Researcher: The surface this binder covers spans helices, strands and loops of an EthD domain-containing protein from Agaricomycetes.

The target sequence is MTIRLLCFIKRLPGVSFEDFDHHWKNTHGRLVMTLSPIVEGRIKYIQLHCNAQSNALLQSATLPVMAYDGIAEFHAETVEEVLEMFGSKEYQEKVAFDEAALGFDRMAVQVMVGESHIPEPATK

The starting minibinder is MTRRQRRRVARLKREAARLRARAERRGHVTPREYREYQRIADELKRIALEAFDEGDPSFIIVFAP

Predicted complex (target, then binder):
């Protein structure tokens, strides 16, 4: 069974979305992809980057758009595996130093854990 | 977490909230505020790792983007 841990991320005030988005995609994410649980396929890492144009369209239609800039997703058999990766020496040595460079609000991350389910069509 | 660790976390979170409020009123973090925010976040991470090493996973996620 696979769980999905979602980390909702937003920038500190005044940080450029373009700078945050570029660094997260091209630098930070590539560091995360070097972690052994991810390389070995025990944890799948996915970045969801906000589409500013699409969000603006929804806002112009007065739909409620969340004030986050992206979601870091971790898919694993258990949430404990993801937490162990975050607490690992490997994470501290390879990734943790770059967290301060992103410009996200490190104390405003919201998290949710869920499981995917694809319903079947109703039959009758 | 121990009582001491919980008190320290609460103090650090209050410091960060005050800093964030000032930056929000101004519309941006200054370079000094950015460094101080990172110092606070690093200390919170250190406390979380200490608790994790002591077998208490209740404060285990440390700001994973």
């Amino acid at each position: 069974m696979t769980i999905r841990l979602l980390c909702f991320i937003k920038r500190l005030p005044g940080v450029s979305f373009e700078d945050f988005d570029h660094h997260w995609k091209n630098t930070h994410g590539r560091l995360v992809m070097t972690l052994s649980p991810i390389v070995e396929g025990r944890i799948k890492y996915i970045q969801l980057h906000c589409n500013a144009q699409s969000n603006a369209l929804l806002q112009s239609a007065t739909l409620p758009v969340m004030a986050y800039d992206g979601i870091a997703e971790f898919h694993a058999e258990t949430v404990e595996e993801v937490l162990e990766m975050f607490g690992s020496k490997e994470y501290q040595e390879k990734v943790a130093f770059d967290e301060a460079a992103l410009g996200f609000d490190r104390m405003a991350v919201q998290v949710m854990v869920g499981e995917s389910h694809i319903p079947e069509p109703a039959t009758k | 977490m121990t009582r001491r660790q919980r008190r320290r976390v609460a103090r650090l979170k209050r410091e960060a909230a005050r800093l964030r409020a000032r930056a929000e009123r101004r519309g941006h973090v200054t370079p000094r505020e950015y460094r101080e925010y990172q110092r606070i976040a690093d200390e919170l991470k250190r406390i979380a790792l200490e608790a994790f090493d002591e077998g208490d996973p209740s404060f285990i996620i440390v700001f994973a983007p």

How do the two meet?

Modeller: The binder's helices lie against the target loops around L12, P13 and D105 to M107, while its tail reaches hydrophobic target residues including W24, L83 and F86. Every structure and binding outcome here is a computational prediction, not a measurement. Each candidate is compared with the best design so far, the reference.

Researcher: What does V29L+Y34R+L49N+F63L do?

Modeller: It ranks far worse. In the reference, binder V29 forms a backbone hydrogen bond with target P13, Y34 hydrogen-bonds to the target backbone at A100 and G103, and L49 and F63 touch target Q92 and R106, respectively. The candidate cannot be placed reliably, and no single replacement can be blamed.

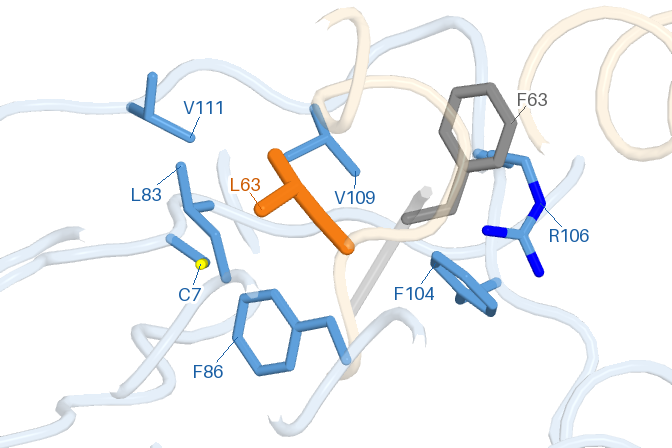
F63L, with the old side chain gray, the new one orange, and target residues including F86, F104 and R106 blue. These views use one predicted model apiece and draw its polar contacts as dashes; only those that persist from model to model count as bonds in the text.

Researcher: And F63M alone?

Modeller: Predicted binding is reduced. A flexible methionine replaces the ring resting against target R106. A flat ring may suit that arginine better, but without a dependable pose for the candidate, this remains a guess.

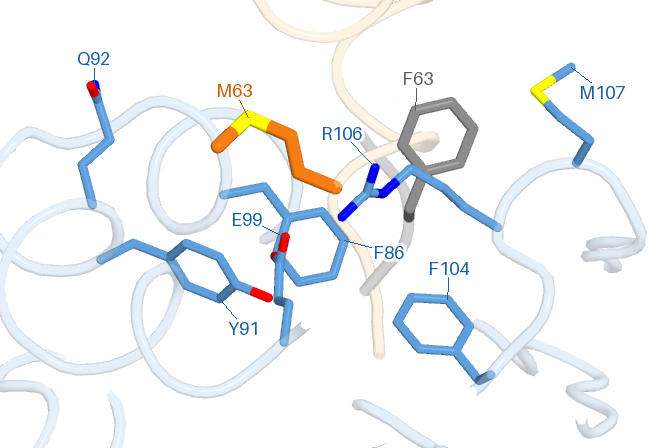
F63M amid target residues including F86, F104 and R106.

Researcher: What about I61V?

Modeller: Predicted binding is essentially unchanged, so the starting design remains the reference. Isoleucine touches target L83 and F86, whereas the shorter valine finds no lasting partner. Binder I60 also loses target L83, but binder A64 gains target Y91, which may compensate.

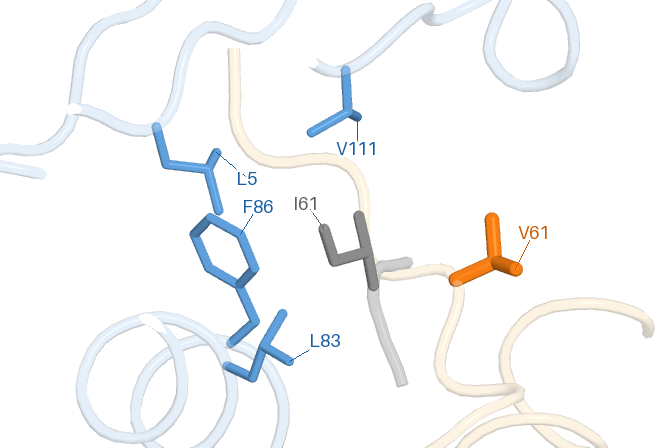
I61V with target L5, L83, F86 and V111.

Researcher: How does V62I fare?

Modeller: It ranks better and becomes the reference. Valine only grazes target F86, and isoleucine, one carbon larger, only grazes target R106. Such faint contacts do not explain the gain.

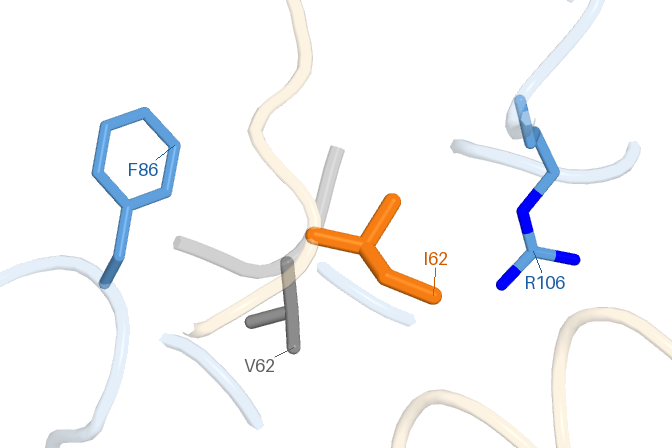
V62I beside target F86 and R106.

Researcher: With I62 in place, what does I61F do?

Modeller: The calculation disfavors it, and I61 stays. The isoleucine lies against target F86, while phenylalanine meets target L83 instead. Both contacts are hydrophobic, so the bulkier ring may simply fit this arrangement of the tail less well.

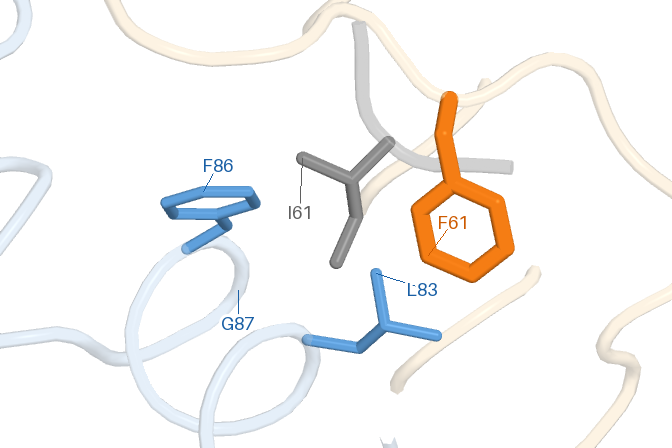
I61F with target L83, F86 and G87.

Researcher: What happens with E24I+V29L+Y34E+L44I?

Modeller: Predicted binding is greatly reduced, and no reliable pose emerges. In the reference, binder E24 and V29 meet target P13, L44 meets target M107, and Y34 rests on target L12 while hydrogen-bonding to the backbone of A100 and G103. Losing tyrosine's ring and hydroxyl is a plausible cause, though the combination cannot isolate it.

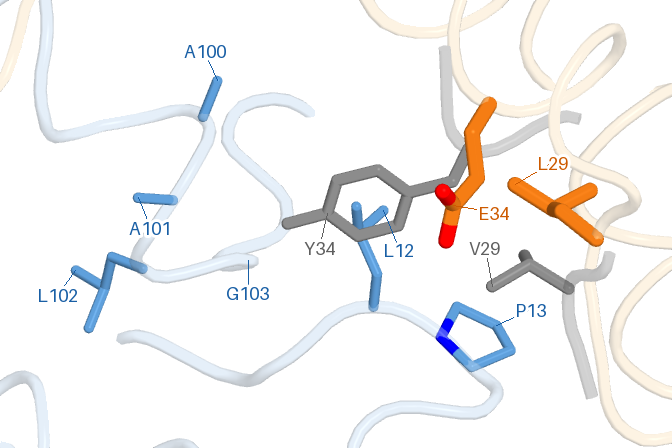
Y34E and V29L near target residues including L12, P13, A100 and G103.

Researcher: And P57R?

Modeller: It ranks about the same and is not kept. Proline has no persistent target contact, while arginine forms a salt bridge with target E84. The cost of taking charged groups out of water and ordering a long side chain may cancel the attraction.

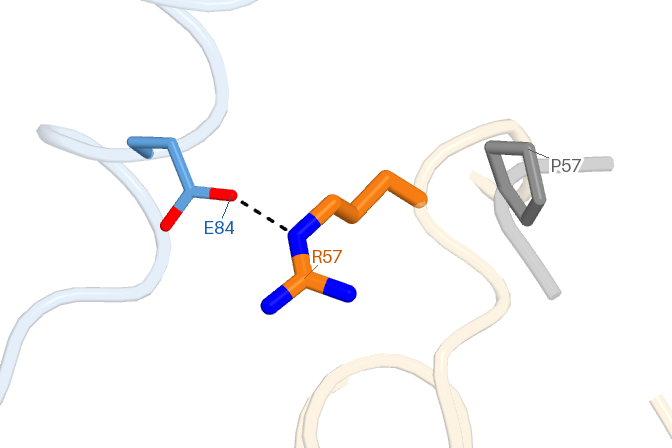
P57R with target E84.

Researcher: How about V29L+Q38N+F63D+P65I?

Modeller: Predicted binding is improved, making this the reference. Binder position 29 trades its backbone hydrogen bond for packing against target L12 and P13, while binder G27 gains a backbone hydrogen bond to target G14. N38 preserves glutamine's contact with target A100 and hydrogen bond to R106.

In the outgoing reference, binder F63 sits among target L5, C7, L83, F86 and V111. Aspartate instead lies against target F104 and forms a salt bridge with R106, despite the negative E99 nearby. Binder I65 retains proline's packing and backbone hydrogen bonds to target W24 and Y45, and also reaches target F20 and A72. Charge pairing and a better-filled pocket could both help, but neither is tested alone.

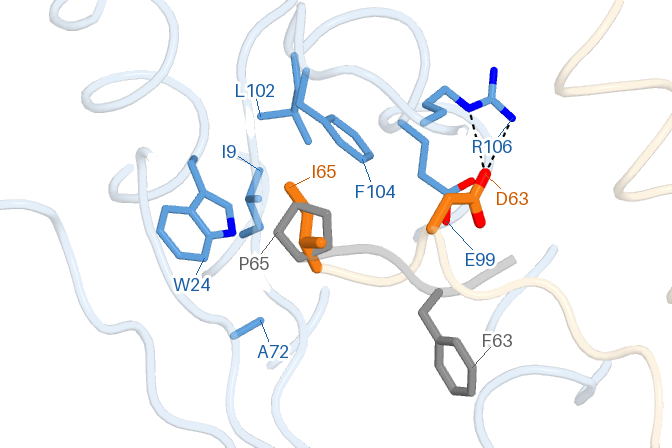
P65I and F63D with target residues including W24, A72, F104 and R106.

Researcher: What does I61F do in this setting?

Modeller: Here it is favored and carried forward. I61 has no stable target contact in this reference, whereas phenylalanine reaches target M107, whose sulfur-containing side chain suits an aromatic ring. Binder N38 also gains a hydrogen bond to the backbone of target A100. The reversal may arise because the ring now adds a contact without sacrificing one.

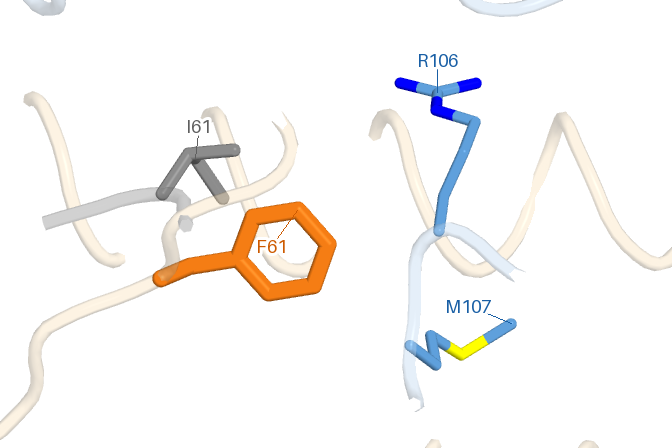
I61F beside target R106 and M107.

Researcher: What is the effect of K45I?

Modeller: The candidate ranks far worse and has no trustworthy pose. Lysine forms a salt bridge with target E99, which isoleucine cannot make. That pairing appears to outweigh lysine's closeness to the positive target R106, and may also ease repulsion between target E99 and binder D63.

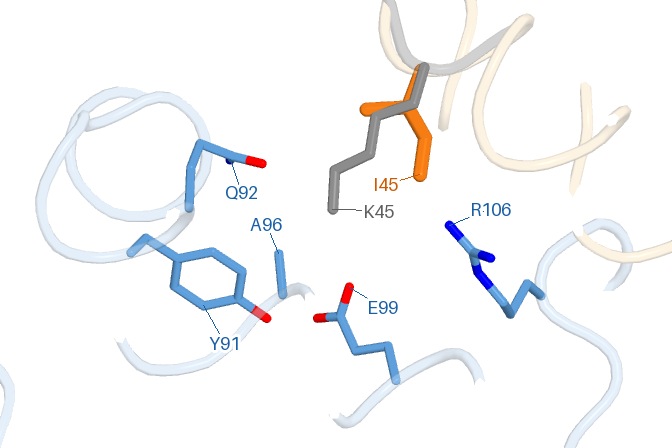
K45I laid onto the reference's pose, with target residues including E99 and R106.

Researcher: And D63E?

Modeller: It is strongly disfavored. Aspartate touches target F104 and pairs with R106. Glutamate loses those contacts and lies against the like-charged target E99, while binder N38 loses its hydrogen bond to target A100. The charge is identical, but an extra methylene apparently puts it in a poorer place.

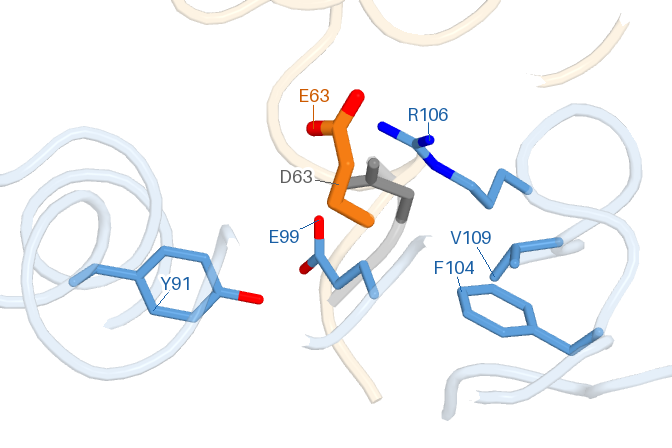
D63E among target residues including E99, F104 and R106.

Researcher: What comes of H28Y on the binder?

Modeller: The ranking hardly moves, and histidine stays. Either ring merely brushes target P13 and G14, suggesting little role in the interface. Binder F52 loses contact with target L83 at no evident cost.

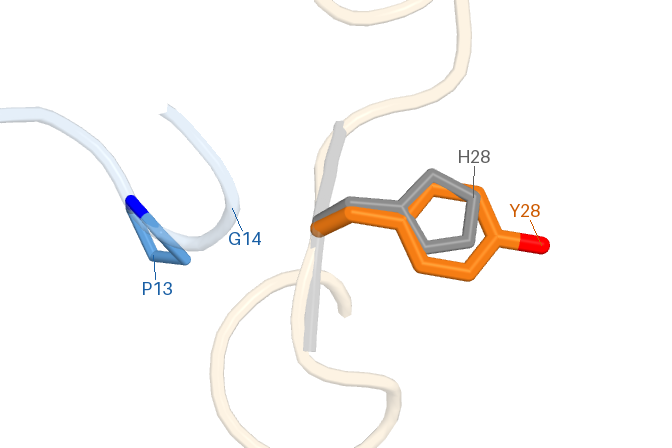
Binder H28Y beside target P13 and G14.

Researcher: How does N38P compare?

Modeller: Predicted binding is sharply reduced. Asparagine hydrogen-bonds to target R106 and the backbone of A100, whereas proline only skims R106. Proline also lacks the backbone hydrogen a helix needs. Distortion could explain why binder Y34, a turn away, loses target L12 and its hydrogen bonds to A100 and G103. New contacts from binder R20 do not make up the loss.

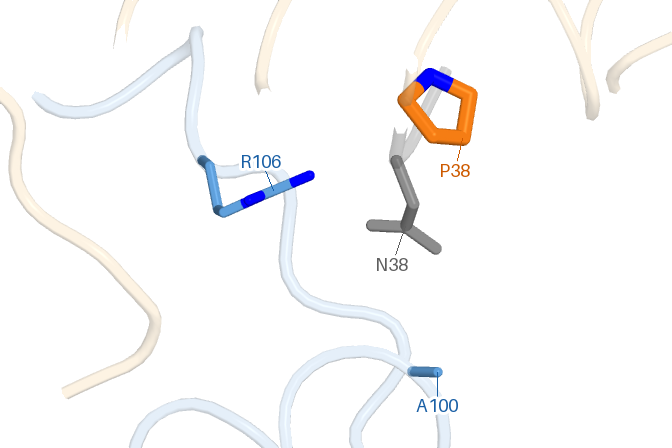
N38P with target A100 and R106.

Researcher: What about H28S on the binder?

Modeller: Predicted binding is effectively unchanged, as is the reference. Serine makes the same glancing contact with target P13 and G14 as histidine, so side-chain size seems to matter little here.

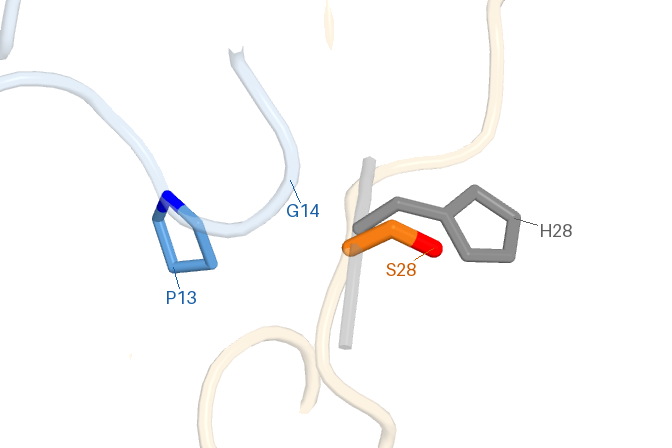
Binder H28S beside target P13 and G14.

Researcher: And A41R?

Modeller: This ranks far worse. Alanine's methyl group tucks against target R106 and M107. Arginine probably crowds that space and brings positive charge next to R106, although the candidate's placement is too uncertain to show it.

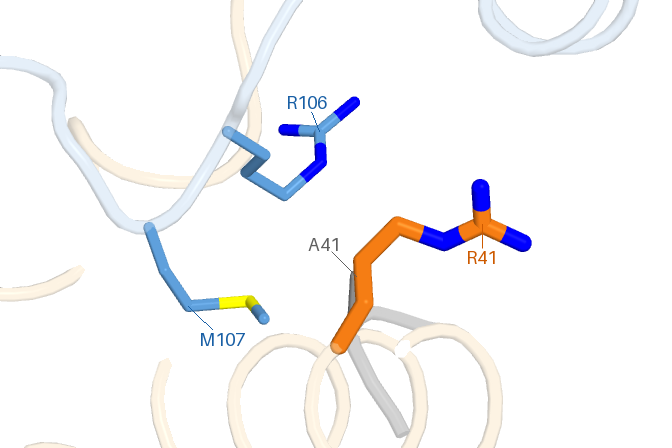
A41R with target R106 and M107.

Researcher: What does H28W+N38D+L44F+A64R give?

Modeller: The calculation strongly disfavors it. Binder W28 still only grazes target P13 and G14, and F44, like leucine, meets target M107. D38 forms a salt bridge with target R106 but loses A100. R64 keeps alanine's contacts with target F86 and Y91, adding a hydrogen bond to the F86 backbone and a salt bridge with E99. Meanwhile, binder L29 loses target L12 and P13, and binder R20 also loses P13. Those losses may outweigh the new salt bridges, but the replacements' effects cannot be separated.

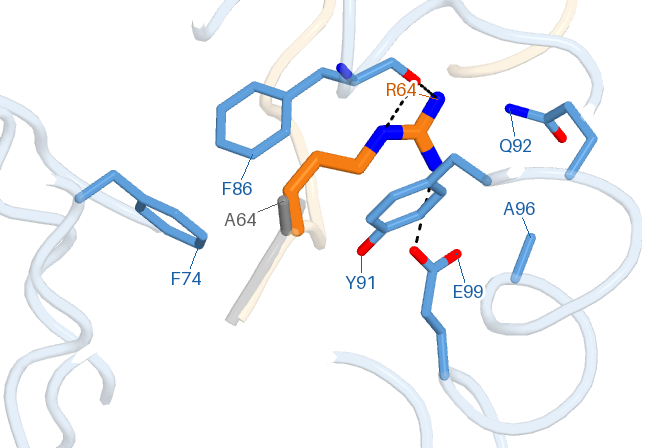
A64R with target residues including F86, Y91 and E99.

Researcher: Which design ranks best overall?

Modeller: The one carrying V29L+Q38N+I61F+V62I+F63D+P65I. It ranks far better than the start, and its interface is predicted with confidence.

Its sequence is MTRRQRRRVARLKREAARLRARAERRGHLTPREYREYNRIADELKRIALEAFDEGDPSFIFIDAI

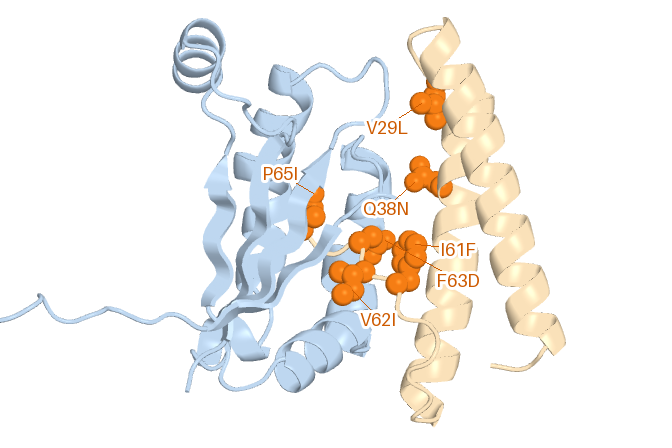
The whole final complex, with the target pale blue, the binder pale orange, and side chains that differ from the start as orange spheres.

Researcher: What does this target want from a binder?

Modeller: The predictions favor a helix fitted closely to the target stretch from E99 to M107. On the binder, that means tyrosines at 34 and 37 for packing and hydrogen bonds, an amide at 38, a small residue at 41, and lysine at 45 facing target E99. Binder D42 and D63 pair with target R106, while I40, L44 and F61 gather around target M107.

The favored design also sets binder L29 against target L12 and P13, I62 against target L83, F86 and V111, and I65 in the hydrophobic pocket around target W24. Several of these preferences rest on modelled contacts or combined replacements alone. Binder position 28 appears tolerant, and the choice at 61 depends on the rest of the design. The predictions argue against proline at 38, arginine at 41, isoleucine at 45, lengthening the acid at 63, and assuming that an added salt bridge is a gain.